Substitutions in a nanobody directed at ribonuclease P protein

The target was the ribonuclease P protein component from Barnesiella, with the sequence: MNDHKLPKNEKLCSRTAIDRLFAEGSSFIVYPIRVVYRIDDSESAPPRFFINIPKRNFKRAVKRVYLRRRIREAYRLNKQILTEPLSRQSRTAHLAFLYLDKNLNDFHFIEKKVVEILERLARKIESQQTPS

The starting nanobody, numbered sequentially along its chain, was: QVQLVESGGGLVQAGGSLRLSCAASGFTFSRQNMHWYRQAPGKEREWVAAIYAKNGATHYADSVKGRFTISRDNAKNTVYLQMNSLKPEDTAVYYCNVLIVGPDFDVDDYWGQGTQVTVSA

Predicted structure:
Amino acid sequence: MNDHKLPKNEKLCSRTAIDRLFAEGSSFIVYPIRVVYRIDDSESAPPRFFINIPKRNFKRAVKRVYLRRRIREAYRLNKQILTEPLSRQSRTAHLAFLYLDKNLNDFHFIEKKVVEILERLARKIESQQTPS
Amino acid sequence: QVQLVESGGGLVQAGGSLRLSCAASGFTFSRQNMHWYRQAPGKEREWVAAIYAKNGATHYADSVKGRFTISRDNAKNTVYLQMNSLKPEDTAVYYCNVLIVGPDFDVDDYWGQGTQVTVSA
Repeated sequence: MNDHKLPKNEKLCSRTAIDRLFAEGSSFIVYPIRVVYRIDDSESAPPRFFINIPKRNFKRAVKRVYLRRRIREAYRLNKQILTEPLSRQSRTAHLAFLYLDKNLNDFHFIEKKVVEILERLARKIESQQTPS
Repeated sequence: QVQLVESGGGLVQAGGSLRLSCAASGFTFSRQNMHWYRQAPGKEREWVAAIYAKNGATHYADSVKGRFTISRDNAKNTVYLQMNSLKPEDTAVYYCNVLIVGPDFDVDDYWGQGTQVTVSA
């Protein structure tokens, strides 16, 4: 079971797409997670994302795997908060979740923060329905 | 080594102005988006403004739009925040911030030490 891996259609792994995300994306923080995001109106596909656990803060791979799995699972269980409004507007998103804390956090704490992030993203998407 | 050093904070009366500076070093400044954040006592750090490297585009939080202006000088490796029509609710420590995407897409989030802005009634 690949429970620590993203489905292929939800993984953001293209160099071009990642470079564009960080060059053009907006960001906000729900500590201990910063999100960088870019909304795309060109197609109705599930959001793609990647998770960054900085090696500078976590030298041991086991800790980075722990955090990546918790953030991924929190997203998987709650992604409808974001995917439903995107789908209604025929939009998608590219996302990066950047872990900022130097300490581990348990799943329930991480899930609470991921849900808050998804809710803020959904509100931003709905506020952007007006012409720009 | 990446360094961000903020300056220009201080005490100012409501309605007044301040200009913050952030001197940057240790990375290719002209290629990076730069951000200002602020943190009031007892509150979470909140985003204030951004200036993008590629097109020079600027973006602002609703609470500061029309009053604050972010700018950059790539020759001096410096980002600025011009703050006009200051209100007591603008009282906070102001932080300069950069996200740097390294090889293999390892991302590092760098912050300055902050500069205190206090707005008195």

All structures and statements about binding here came from computed predictions of the interface, not from measurements.

In the first trial, V107R+D109F+Y110H was predicted to diminish binding greatly. In CDR3, Val107 had nestled against the target's Phe22, Phe50, Asn52 and Leu98, Asp109 had formed a salt bridge with its Arg34, and Tyr110 had rested on its Arg56. The variant could not be placed reliably, plausibly because it put a charge into a largely nonpolar site and removed a charge pair. The starting sequence remained the working design.

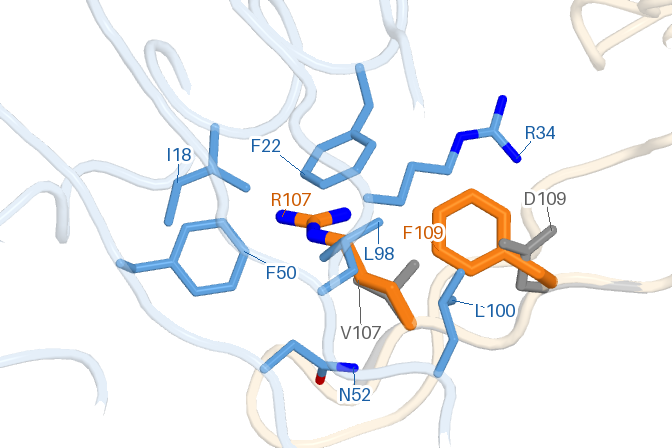
V107R and D109F overlaid on the earlier pose near the target's Phe22, Arg34 and Phe50, with old side chains gray, new ones orange and target residues blue. Throughout, dashed lines are the polar contacts of just the one model drawn; only those that persist from model to model count as bonds in the text.

F105G+V107A also sharply diminished predicted binding and was discarded. Phe105 had lain against the target's Arg15 and Ile18. No dependable pose emerged, and shrinking both side chains probably left too little nonpolar surface to anchor CDR3.

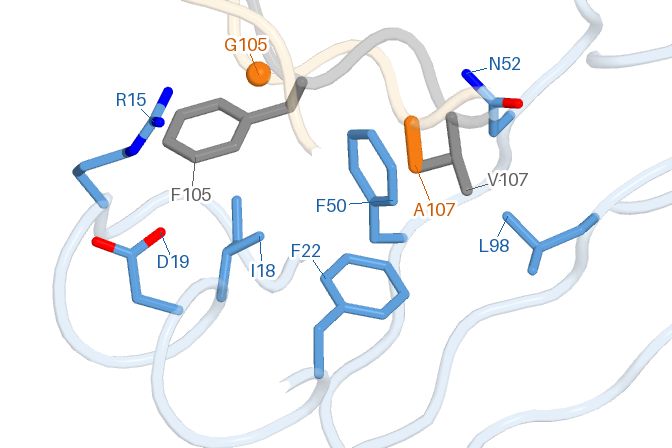
V107A and F105G with the target's Arg15, Ile18, Phe22 and Phe50.

The third trial, N97Y+V101A+D106W, was predicted to diminish binding severely and was dropped. Asn97 had hydrogen-bonded to the target's Arg34, while Val101 had contacted its Phe22 and Asp106 its Lys55. The variant's position was uncertain, so added bulk and lost packing could not be separated as causes.

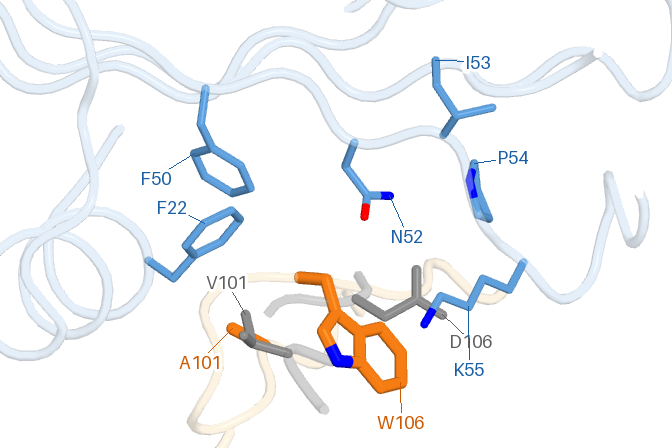
D106W and V101A overlaid on the earlier pose near the target's Phe22, Pro54 and Lys55.

With L99I+V107N+D109E, predicted binding again diminished greatly, and the working design stood. Leu99 had lain against the target's Arg34 and Leu98. No trustworthy complex was obtained. Two substitutions were conservative, which cast suspicion on the polar Asn107 in valine's hydrophobic site.

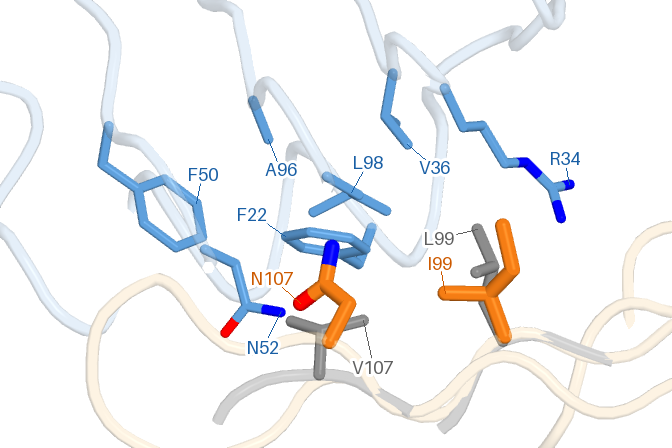
V107N and L99I overlaid on the earlier pose near the target's Phe22, Arg34, Phe50 and Leu98.

N33L+D108K was predicted to diminish binding and was not kept. Asn33 in CDR1 had hydrogen-bonded to the backbone of the target's Phe22 and Ala23, which a leucine side chain cannot do. Lys108 gave up the aspartate's salt bridge to the target's Arg56 and hardly reached that like-charged residue. Either loss could have contributed.

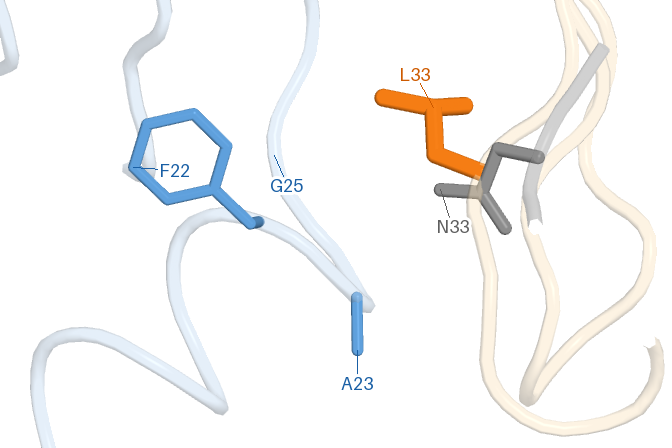
N33L with the target's Phe22, Ala23 and Gly25.

In the sixth trial, G102R+P103A was predicted to boost binding and gave a new working design. Neither CDR3 position had made lasting contact before, but both now hydrogen-bonded through their backbones to the target's Arg15. Replacing flexible glycine and constrained proline may have let the loop settle into a better shape.

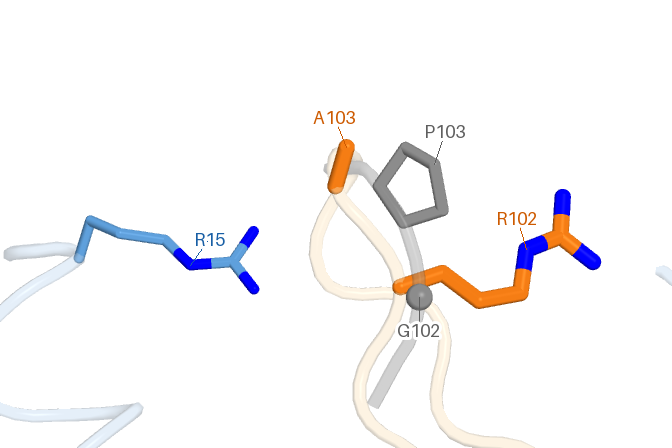
P103A and G102R with the target's Arg15.

V107H+Y110Q greatly diminished predicted binding and was set aside. The nanobody again lacked a reliable pose. The larger, more polar histidine probably fitted poorly between the target's Phe22, Phe50 and Leu98, although the loss of Tyr110 may also have mattered.

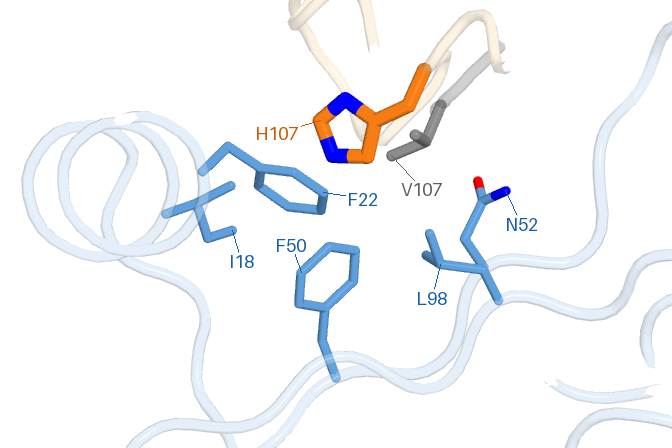
V107H overlaid on the earlier pose near the target's Phe22, Phe50 and Leu98.

For R102S+F105R, the prediction was diminished binding, so neither substitution was retained. Ser102 preserved the backbone bond to the target's Arg15. Arg105 exchanged phenylalanine's packing on the target's Arg15 and Ile18 for a hydrogen bond to its Cys13 backbone. That seemed a poor trade, even though the nanobody's Asp108 gained a salt bridge to the target's Arg56.

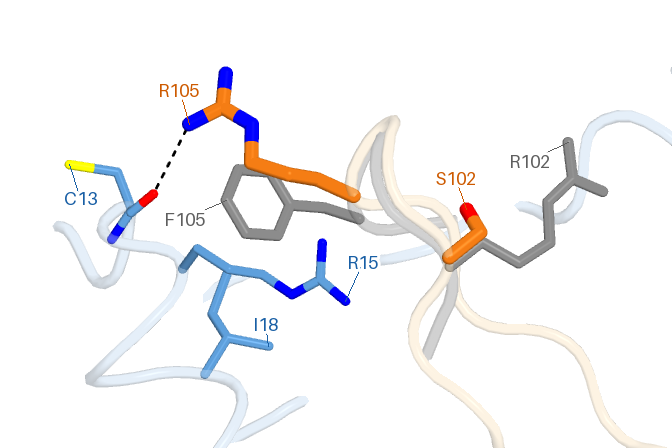
F105R and R102S with the target's Cys13, Arg15 and Ile18.

The ninth trial, V101I+F105L, was predicted to diminish binding and was rejected. Leu105 kept phenylalanine's partners, and Ile101 reached the target's Ile18 as well as its Phe22. Elsewhere, however, framework Tyr37 lost a hydrogen bond to the target's Ser27, and Tyr52 in CDR2 lost contact with its Ala23. The nanobody may have shifted to accommodate the changes.

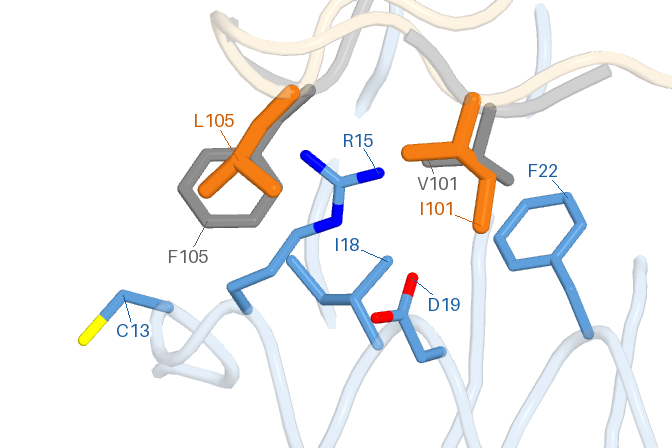
F105L and V101I with the target's Arg15, Ile18 and Phe22.

V101W+R102V+D106N diminished predicted binding steeply and went no further. Asp106 had contacted the target's Pro54 and Lys55, hydrogen-bonding to the backbone of the latter. The variant had no credible pose, perhaps because tryptophan was too large for valine's place beside the target's Phe22.

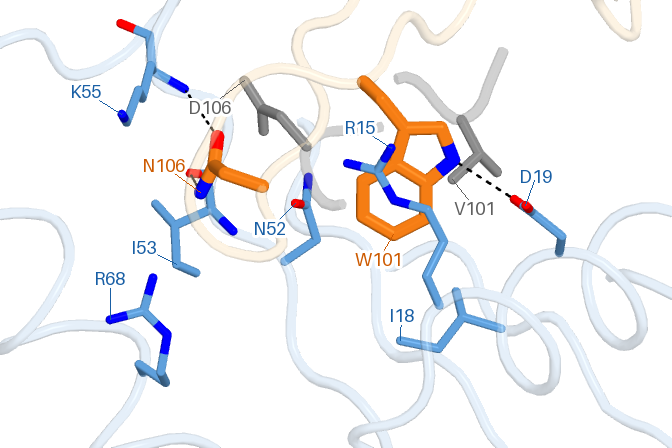
D106N and V101W with the target's Arg15, Ile18 and Lys55.

H35D+F105L+D109N was predicted to boost binding, and all three substitutions entered the working design. Asp35 in CDR1 only grazed the target's Arg34, and Leu105 still lay against its Arg15 and Ile18. Asn109 replaced the salt bridge to that Arg34 with a hydrogen bond, while Asp108 gained a salt bridge to the target's Arg56. The contacts did not single out a cause, and F105L had already appeared in an unfavorable pair.

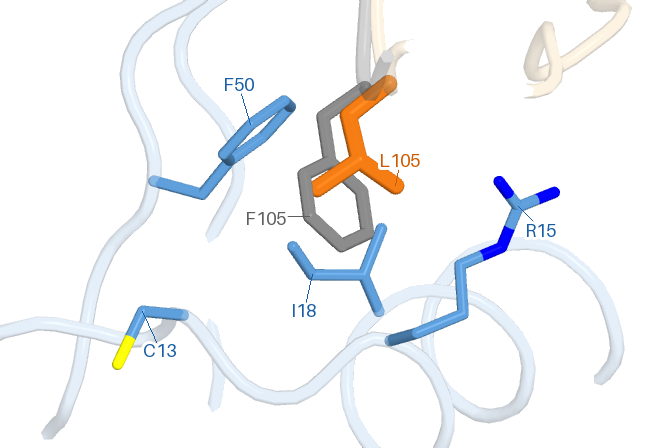
F105L with the target's Arg15, Ile18 and Phe50.

In the twelfth trial, L99I+R102Y diminished predicted binding and was not adopted. Tyr102 maintained the backbone bond to the target's Arg15. Ile99 still touched the target's Phe22 and Arg34 but no longer its Leu98, suggesting that leucine's shape suited this spot better. New packing by the nanobody's Asp108 and Asn109 apparently did not compensate.

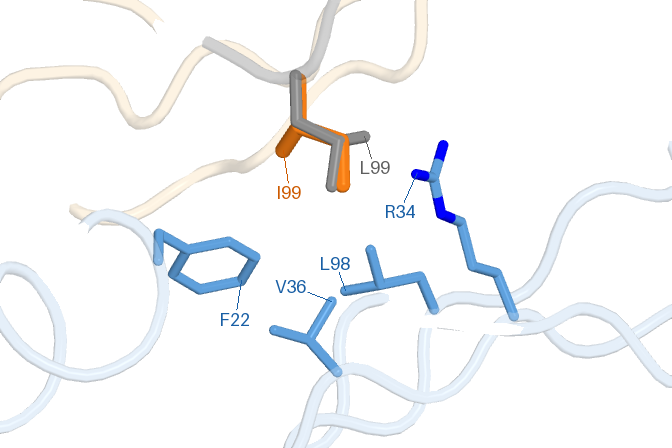
L99I with the target's Phe22, Arg34 and Leu98.

Y52K+D106K+N109S was likewise predicted to diminish binding, leaving the working design unchanged. Lys52 kept tyrosine's hydrogen bond to the target's Gly25 backbone but lost the ring's packing along Ala23 to Gly25. Lys106 lost the bond to the target's Lys55 backbone, Ser109 scarcely reached its Arg34, and the salt bridge from the nanobody's Asp108 disappeared. Extra positive charge probably suited this basic surface poorly.

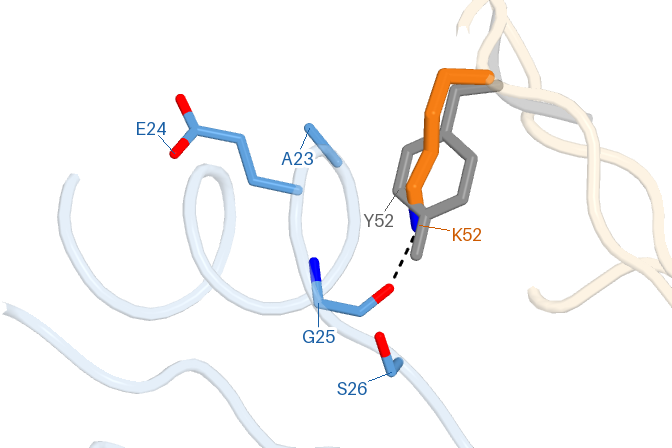
Y52K with the target's Ala23, Glu24 and Gly25.

Predicted binding diminished with Y52F+D104E, which was discarded. Lacking a hydroxyl, Phe52 lost the hydrogen bond to the target's Gly25 and packed only against its Glu24. Glu104, like the aspartate before it, merely brushed the target's Arg15 and Lys55, so position 52 was the likelier cause.

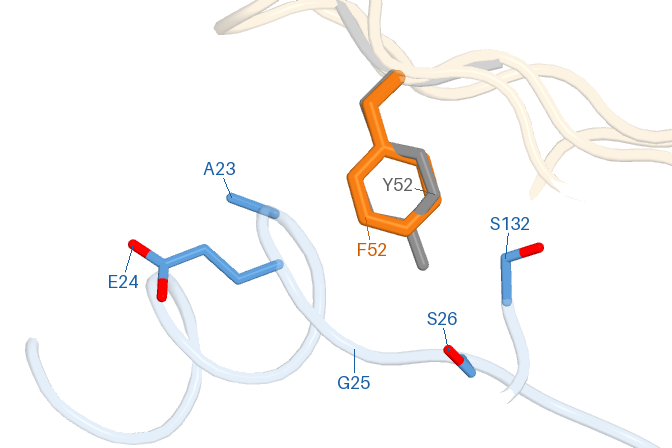
Y52F with the target's Ala23, Glu24 and Gly25.

The fifteenth trial, Y52R+N109A, was predicted to diminish binding greatly and was not carried forward. Arg52 hydrogen-bonded to the target's Ser26 and Glu24 backbone but left its Ala23 and Gly25. Ala109 traded the bond to the target's Arg34 for a backbone bond to its Arg56, and the nanobody's Tyr37 lost its bond to the target's Ser27. New contacts, including a salt bridge from Asp35 to the target's Arg34, made the size of the decline hard to explain.

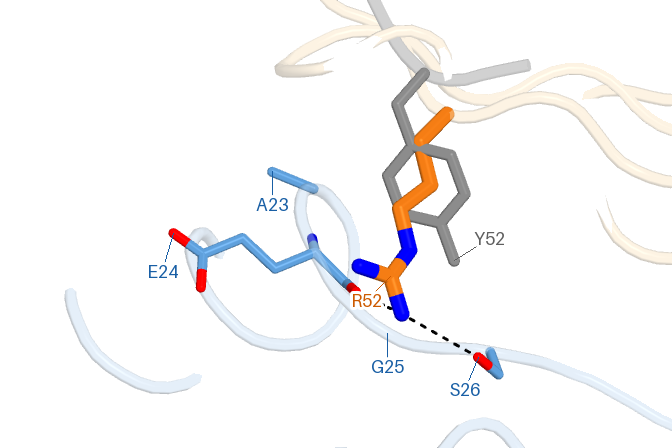
Y52R with the target's Glu24, Gly25 and Ser26.

M34I+N97S boosted predicted binding, and this variant became the working design. Position 34 in CDR1 made no persistent target contact as either methionine or isoleucine. Ser97 retained asparagine's hydrogen bond to the target's Arg34, and the nanobody's Asp35 now formed a salt bridge with that arginine. The smaller serine may have made room for the pairing, or Ile34 may have repositioned CDR1.

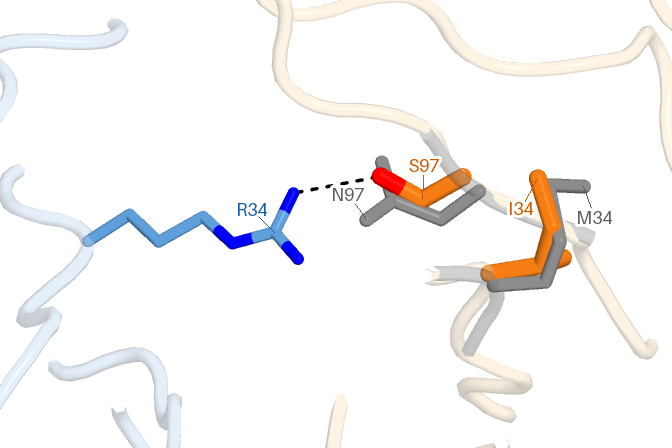
N97S and M34I with the target's Arg34.

D104K+Y110P was predicted to diminish binding and was left out. Asp104 had by then formed a salt bridge with the target's Lys55, whereas neither Lys104 nor Pro110 held any contact. The nanobody's Ala103 and Asp106 also lost their hydrogen bonds to the target's Arg15 and Lys55. Charge reversal, proline's rigidity or both may have displaced the loop.

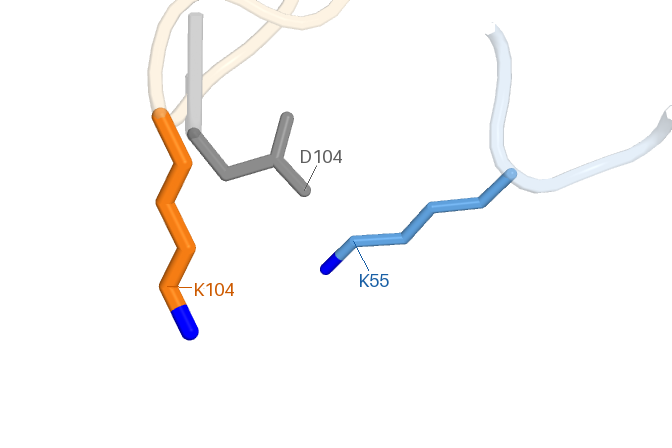
D104K with the target's Lys55.

The best design overall combined G102R+P103A, H35D+F105L+D109N and M34I+N97S. It was predicted to bind far better than the starting nanobody, with a confidently modelled interface. Its sequence was: QVQLVESGGGLVQAGGSLRLSCAASGFTFSRQNIDWYRQAPGKEREWVAAIYAKNGATHYADSVKGRFTISRDNAKNTVYLQMNSLKPEDTAVYYCSVLIVRADLDVDNYWGQGTQVTVSA

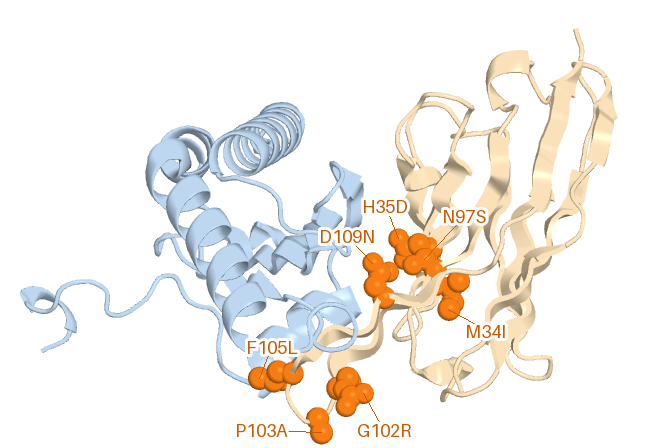
The whole final complex, with the target pale blue, the nanobody pale orange and side chains that differ from the start as orange spheres.

Because substitutions were always made in groups, the preferences of individual positions remained inferences. Taken together, the predictions favored a hydrophobic CDR3 anchor, with Val107 against the target's Phe22, Phe50 and Leu98, supported by Leu99, Val101 and a sizeable nonpolar side chain at position 105. Every variant that replaced Val107 lost its reliable pose. Beside this anchor, Arg102 and Ala103 presented their backbones to the target's Arg15.

Around that core, the predictions favored acidic or hydrogen-bonding partners for the target's basic residues: Asp35, Ser97 and Asn109 for Arg34, Asp104 and Asp106 for Lys55, and Asp108 for Arg56. They also favored keeping the nanobody's Asn33 and Tyr52, with both its ring and its hydroxyl, along the target's Phe22 to Gly25. The changes to avoid were polar, bulky or very small side chains in the anchor, replacement of Tyr52, and lysine in place of the CDR3 aspartates.